User: The target is the DUF6906 domain-containing protein from Bacillus infantis.

Target sequence: MSEEKKKRNKSEFPRWIELTYYDEKTGGILKYTGSAGDPNALFNLFDRLNLRKADVVQIFSNEHLIGEEEKNKLFDWVDKKRREKAEQMKNGKSPSRKQKEALQQANLDPAKHLIVKNLTKELHVINIETQRVAVIPA

Starting antibody Fv, numbered sequentially along each chain: VH: EVQLVESGGGLVQPGGSLRLSCAASGFTFSSYRMHWVRQAPGKGLEWVGAIKPDDGTTNYADSVKGRFTISADTSKNTAYLQMNSLRAEDTAVYYCARITKGGIARRFDYWGQGTLVTVSS VL: DIQMTQSPSSLSASVGDRVTITCRASQVIYKALAWYQQKPGKAPKLLIYAADKLESGVPSRFSGSGSGTDFTLTISSLQPEDFATYYCQQAYSPLRTFGQGTKVEIK

Predicted structure:
Amino acid sequence: MSEEKKKRNKSEFPRWIELTYYDEKTGGILKYTGSAGDPNALFNLFDRLNLRKADVVQIFSNEHLIGEEEKNKLFDWVDKKRREKAEQMKNGKSPSRKQKEALQQANLDPAKHLIVKNLTKELHVINIETQRVAVIPA
Amino acid sequence: EVQLVESGGGLVQPGGSLRLSCAASGFTFSSYRMHWVRQAPGKGLEWVGAIKPDDGTTNYADSVKGRFTISADTSKNTAYLQMNSLRAEDTAVYYCARITKGGIARRFDYWGQGTLVTVSS
Amino acid sequence: DIQMTQSPSSLSASVGDRVTITCRASQVIYKALAWYQQKPGKAPKLLIYAADKLESGVPSRFSGSGSGTDFTLTISSLQPEDFATYYCQQAYSPLRTFGQGTKVEIK
Repeated sequence: MSEEKKKRNKSEFPRWIELTYYDEKTGGILKYTGSAGDPNALFNLFDRLNLRKADVVQIFSNEHLIGEEEKNKLFDWVDKKRREKAEQMKNGKSPSRKQKEALQQANLDPAKHLIVKNLTKELHVINIETQRVAVIPA
Repeated sequence: EVQLVESGGGLVQPGGSLRLSCAASGFTFSSYRMHWVRQAPGKGLEWVGAIKPDDGTTNYADSVKGRFTISADTSKNTAYLQMNSLRAEDTAVYYCARITKGGIARRFDYWGQGTLVTVSS
Repeated sequence: DIQMTQSPSSLSASVGDRVTITCRASQVIYKALAWYQQKPGKAPKLLIYAADKLESGVPSRFSGSGSGTDFTLTISSLQPEDFATYYCQQAYSPLRTFGQGTKVEIK
């Protein structure tokens, strides 16, 4: 059955993540293992752990060691997402009646979400309590 | 400029107590973990303990646990080392040091000049 | 506790010599290691951090290498001001530990 296992590249989702990192609360190095099903899950993981590039000792993604150049690109992306999230929290708008219905149909609480993009076929929303971003049908 | 100045060292009898101070200036004191490191005459460096000033979290070496207490007063930018039940083997120069932030880049980038504690009859 | 073992405990060398000091950790500490220089009556001075990164203002004749458990400090051409005691220190655990030191003396 192991012969059926397909090789995944280091950027393919779902991604198995092994982190060795500095933890500010303990003042020491910790390890985390787990998976991210999509790019938002990956960002939420790094954001939840309050990780900065300088805190990371090493990362494995799908069993591949992430080199310095790729780590730089990854944290440039994380920093961009952090800035976007901060702007979305500051500038997000209360949902309209129609947008509340779209949120409810996606099993999201309209009272806990702001609208950050209103596009023809989709809404981008942010949860004000968790600060997580989702894309739902308009 | 970053400065760390230790004070409070001196001669004390075994079983006695002494309180050291580490006055900090030139940086945001509450943002950095502060450490105590000692050096017995003619010997190497020995880590004593640390404090995170913003929440008071401390760590201690086994050799001083239960006898030494590290505290900080962020309003005075000062860390303290309270030493109780002192023993002859506690005789040393005591340094305070600031540790930098950032994962494996952590290092003691600034040290005080040290203060001598002598525990002797 | 993570024990740090330095070798040698002391060495004698001449100005211009290449000097190598080793440090071994009792467990994997990745690159969480720093090197310090100490002269008599003075506080330690940081030389190398993260195993191989040179601190600002430290001469380029100092270099560090290693990862995992085995680490090396190298002085490529020893100068008169380099006669001192050198310490490694692990930065992996919140409970810091130092090596026992290596004294570098004039031959």

Reply: All structures and outcomes here are computed predictions, untested by experiment.

User: What does light p.Tyr30Arg do? The tyrosine rests against target Thr20, Val57 and Gln58.

Reply: The design ranks lower than its parent, the best sequence so far, and has no reliable placement on the target. A flexible, charged chain probably covers this uncharged patch less well than a ring.

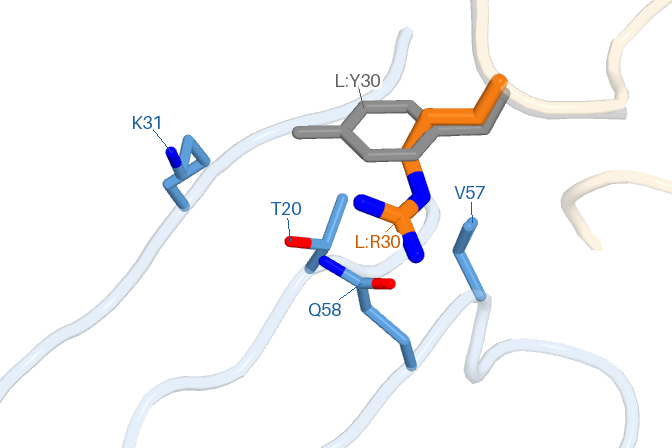
Light p.Tyr30Arg overlaid on the parent's pose near target Thr20, Val57 and Gln58, with the old side chain gray, the new one orange and target residues blue. The close-ups each come from a single predicted structure, whose polar contacts are dashed; the description keeps to bonds found in a majority of the models.

User: And light p.Tyr30Trp, against the same patch?

Reply: Predicted affinity falls, and the pose is again uncertain. Being aromatic is apparently not enough; the double ring may be too bulky.

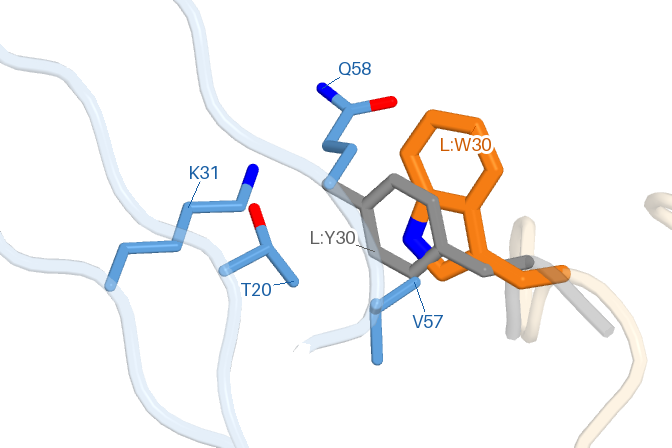
Light p.Tyr30Trp with target Thr20, Val57 and Gln58.

User: What about light p.Tyr30Phe there?

Reply: The modelled interface improves, and this becomes the parent. Phenylalanine lies against target Thr20 and Val57. The site seems to suit a single nonpolar ring, perhaps because a hydroxyl is costly to bury.

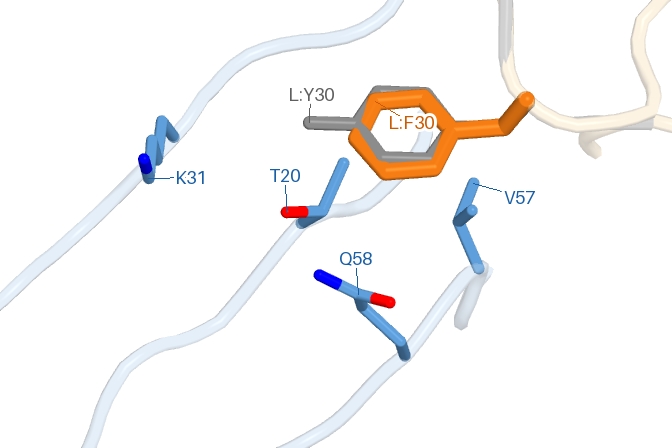
Light p.Tyr30Phe with target Thr20, Val57 and Gln58.

User: Heavy Arg33 hydrogen-bonds to the backbone of target Glu24 and Lys25. How does p.Arg33Asn fare?

Reply: It ranks far lower, with no dependable pose. Asparagine can donate hydrogen bonds, but is probably too short to reach that target loop.

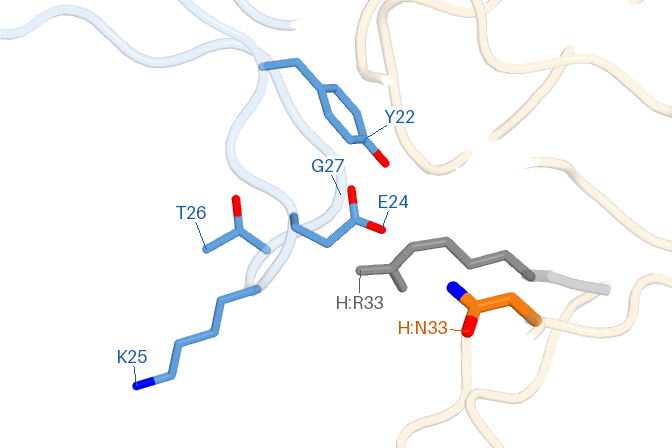
Heavy p.Arg33Asn beside target Glu24, Lys25 and Gly27.

User: Suppose heavy p.Arg33Ser comes with heavy p.Lys52Arg. Both original residues meet that loop, the lysine at target Glu24.

Reply: The pair is computed to be strongly unfavorable, and its contacts cannot be trusted. Losing the backbone bonds is a plausible cause, though the two swaps cannot be separated.

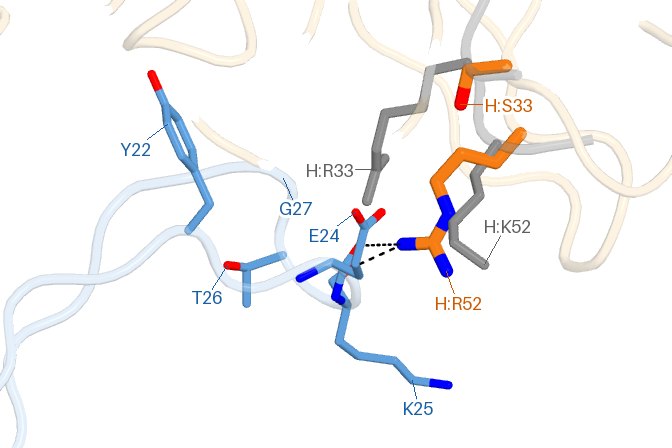
Heavy p.Arg33Ser and p.Lys52Arg beside target Glu24 and Lys25.

User: What if heavy p.Lys52Glu alone changes the contact with target Glu24?

Reply: Predicted affinity falls steeply, and no clear binding mode emerges. Reversing the charge likely sets two carboxylates against each other.

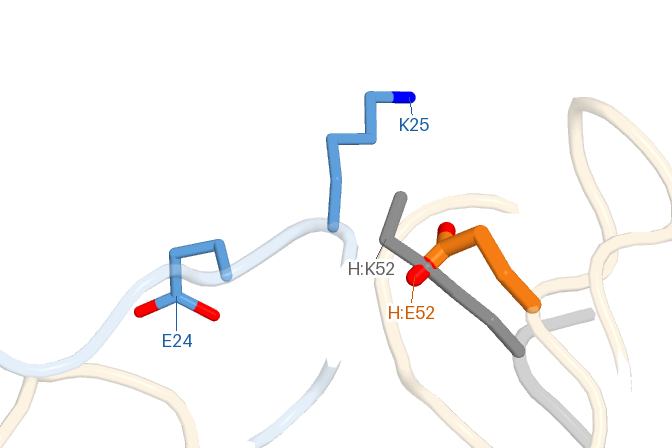
Heavy p.Lys52Glu with target Glu24 and Lys25.

User: How about heavy p.Arg33Leu with light p.Ala32Val? The arginine holds the target loop, while the alanine grazes target Ile29.

Reply: This design ranks far below the parent and cannot be placed with confidence. Leucine's side chain makes no hydrogen bonds, which may explain the loss; valine's own effect is unknown.

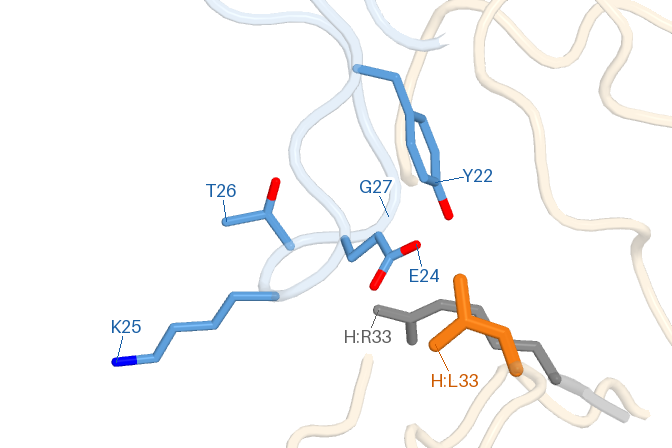
Heavy p.Arg33Leu near target Glu24, Lys25 and Gly27.

User: And heavy p.Arg33Thr by itself, at those same backbone contacts?

Reply: The modelled interface deteriorates sharply, leaving the pose unresolved. As with asparagine, a short polar group seems unable to supply arginine's reach and charge.

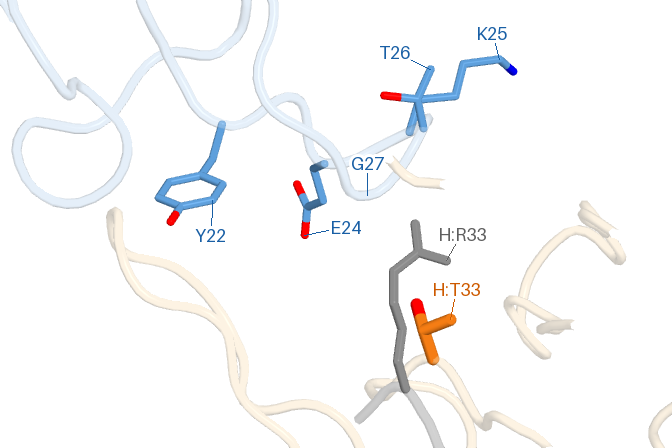
Heavy p.Arg33Thr near target Glu24, Lys25 and Gly27.

User: What comes of heavy p.Ile99Glu plus light p.Pro94Ala? The isoleucine has no consistent target contact, and the proline sits against target Gly27 and Gly28.

Reply: Predicted affinity rises, so both swaps join the parent. Heavy Glu99 brushes target Tyr22, and light Ala94 skims target Thr26, Gly27 and Gly28. Elsewhere, target Lys25 gains a salt bridge with heavy Asp55 and a hydrogen bond with heavy Thr57, although heavy Arg106 comes near the like charge of target Arg52. The target loop may be seating better, but neither swap can be credited alone.

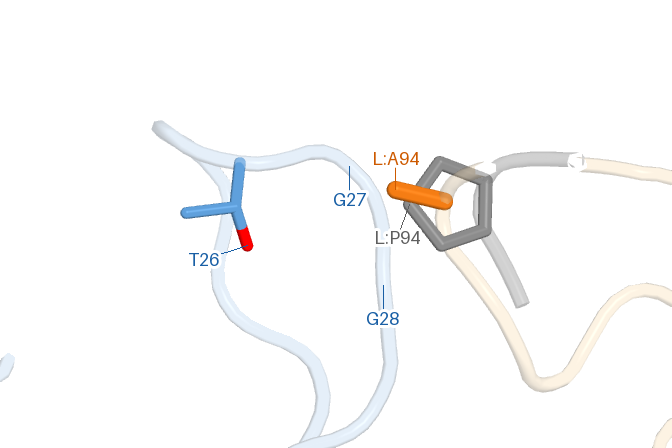
Light p.Pro94Ala with target Thr26, Gly27 and Gly28.

User: Consider heavy p.Gly103Arg with light p.Tyr92Phe. The glycine just reaches target Tyr22, Ala54 and Asp55; the tyrosine leans on target Ile29 and shares a backbone hydrogen bond with it.

Reply: Together they are computed to be unfavorable. Arginine presses against all three of glycine's neighbors and forms a salt bridge with target Asp55, while phenylalanine keeps both interactions with target Ile29. Heavy Thr57 and light Ala94 fit closer to the target loop, and heavy Arg106 is no longer near target Arg52. These apparent gains do not explain the result.

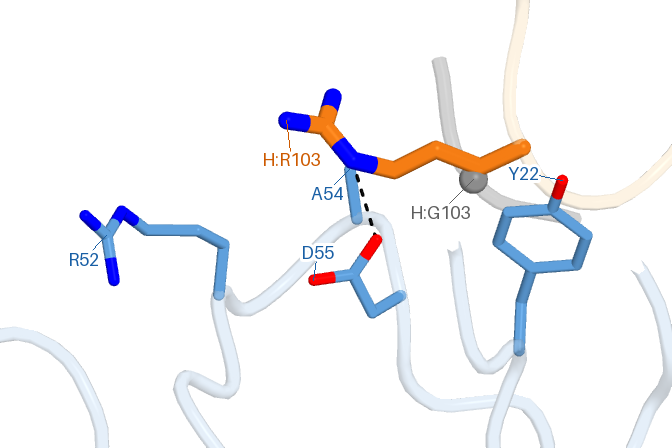
Heavy p.Gly103Arg among target Tyr22, Arg52, Ala54 and Asp55.

User: What does heavy p.Gly103Tyr do at that lightly touching position?

Reply: It ranks lower. The tyrosine finds no lasting target contact. Since both designs replacing this glycine lose ground, the third heavy-chain binding loop may need its small size or backbone freedom.

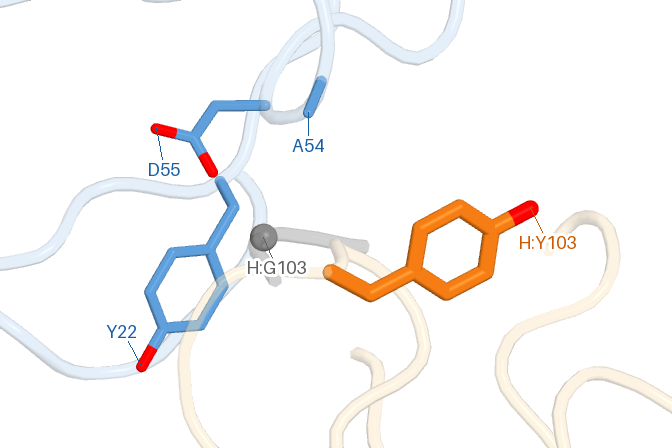
Heavy p.Gly103Tyr with target Tyr22, Ala54 and Asp55.

User: Heavy Lys52 touches target Glu24, and heavy Thr57 hydrogen-bonds to target Lys25. What follows from p.Lys52Gln with p.Thr57Asp?

Reply: Predicted affinity falls a long way, and the arrangement of the complex is uncertain. Removing a positive charge and adding a negative one near target Glu24 may be responsible, consistent with heavy p.Lys52Glu, but neither swap is isolated.

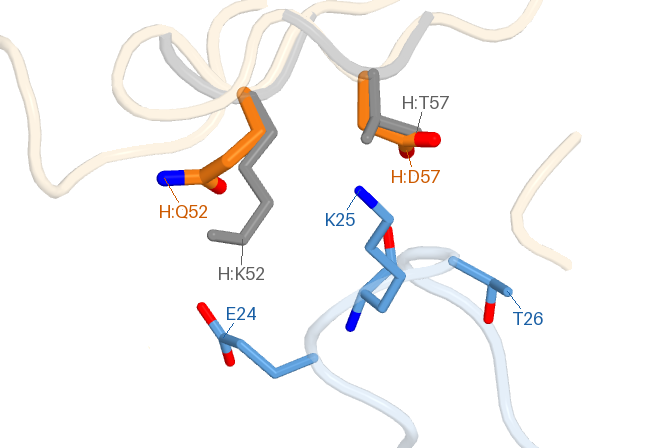
Heavy p.Lys52Gln and p.Thr57Asp overlaid on the parent's pose beside target Glu24, Lys25 and Thr26.

User: And heavy p.Thr57Ser, at the hydrogen bond to target Lys25?

Reply: The ranking is about level, and the parent keeps threonine. Serine only grazes target Lys25, which also loses its salt bridge to heavy Asp55 and its backbone bond to heavy Arg33. The contacts leave unexplained why this costs so little.

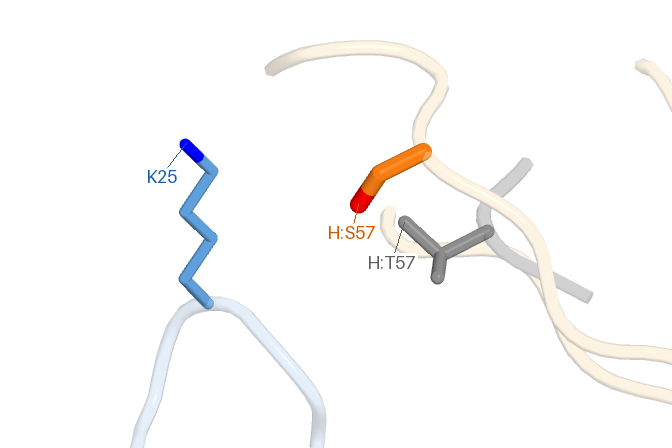
Heavy p.Thr57Ser with target Lys25.

User: Heavy Glu99 makes faint contact with target Tyr22. How does p.Glu99Arg compare?

Reply: It is computed to be highly unfavorable, with no trustworthy pose. Both isoleucine and glutamate allow a modelled complex, so arginine's length or positive charge may disturb this already basic binding surface.

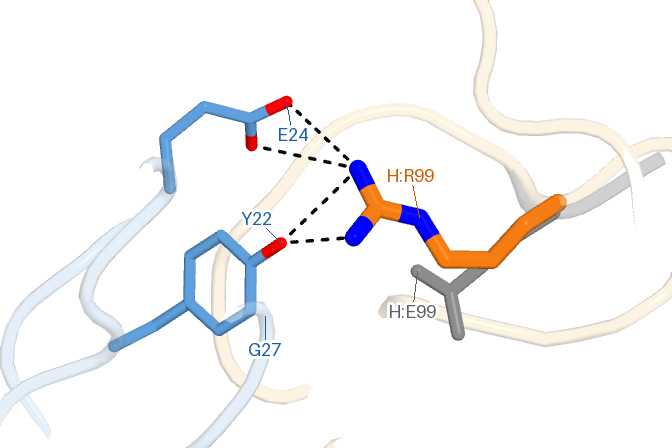
Heavy p.Glu99Arg with target Tyr22, Glu24 and Gly27.

User: What about light p.Ala32Leu, where alanine scarcely reaches target Ile29?

Reply: This design ranks higher and becomes the parent. Leucine nestles against target Ile29, probably filling space that alanine leaves open. Heavy Glu99 also gains a hydrogen bond to target Tyr22, heavy Ile104 meets target Asp55, and heavy Arg106 is clear of target Arg52.

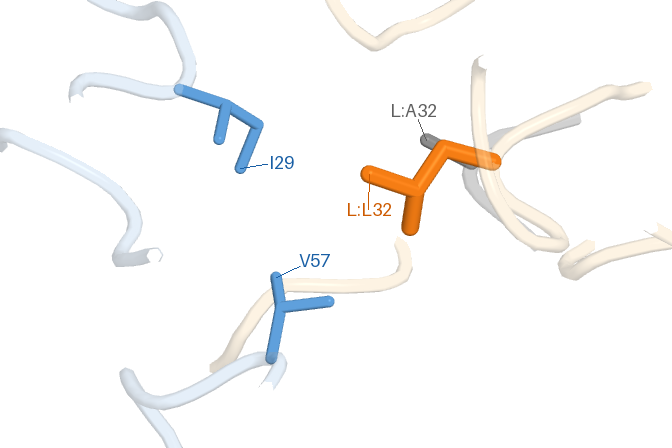
Light p.Ala32Leu with target Ile29 and Val57.

User: What happens with heavy p.Arg33Leu and heavy p.Arg106Lys? Arg33 bonds to the target loop's backbone. Arg106 lies against target Tyr22, hydrogen-bonds to it and forms a salt bridge with target Glu24.

Reply: The modelled interface deteriorates severely, and no pose is convincing. Every design lacking heavy Arg33 fares similarly, so that loss may suffice. Lysine keeps the charge without arginine's flat, branched tip, but its separate effect is unknown.

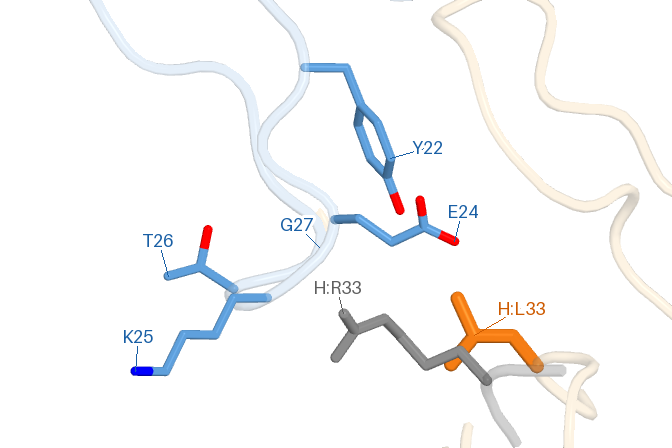
Heavy p.Arg33Leu beside target Tyr22, Glu24 and Lys25.

User: Which design is best overall?

Reply: The one carrying heavy p.Ile99Glu and light p.Tyr30Phe, p.Ala32Leu and p.Pro94Ala. It ranks far higher than the start, and its interface is predicted with moderate confidence.

Its sequence: VH: EVQLVESGGGLVQPGGSLRLSCAASGFTFSSYRMHWVRQAPGKGLEWVGAIKPDDGTTNYADSVKGRFTISADTSKNTAYLQMNSLRAEDTAVYYCARETKGGIARRFDYWGQGTLVTVSS VL: DIQMTQSPSSLSASVGDRVTITCRASQVIFKLLAWYQQKPGKAPKLLIYAADKLESGVPSRFSGSGSGTDFTLTISSLQPEDFATYYCQQAYSALRTFGQGTKVEIK

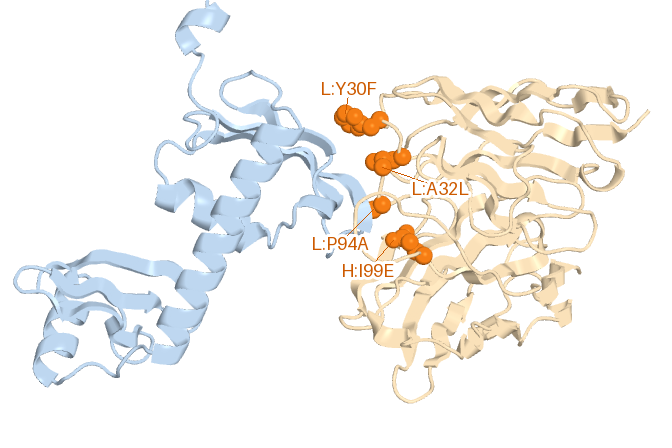
The final complex, with the target pale blue, the binder pale orange and side chains that differ from the start as orange spheres.

User: What does this target want from a binder?

Reply: Around target Tyr22, Glu24 and Lys25, the predictions favor a charged, polar network. Heavy Arg33 reaches the loop backbone, while heavy Lys52 and Arg106 offer long, positive side chains to target Glu24. Heavy Glu99 and Arg106 hydrogen-bond to target Tyr22. Heavy Asp55 and Thr57 engage target Lys25, though those contacts appear less critical.

On the target's strands, they favor well-sized nonpolar groups: light Phe30 against target Thr20, Val57 and Gln58, light Leu32 and Tyr92 against target Ile29, and heavy Ile104 against target Val57. Hydrogen bonds to the target backbone complete the fit, from light Tyr92 to Ile29, light Arg96 to Gly27 and heavy Ile104 to Ala54.

The predictions argue against replacing heavy Arg33, putting an acid at heavy position 52, placing arginine at heavy position 99, making heavy Gly103 bulky, or using arginine or tryptophan at light position 30.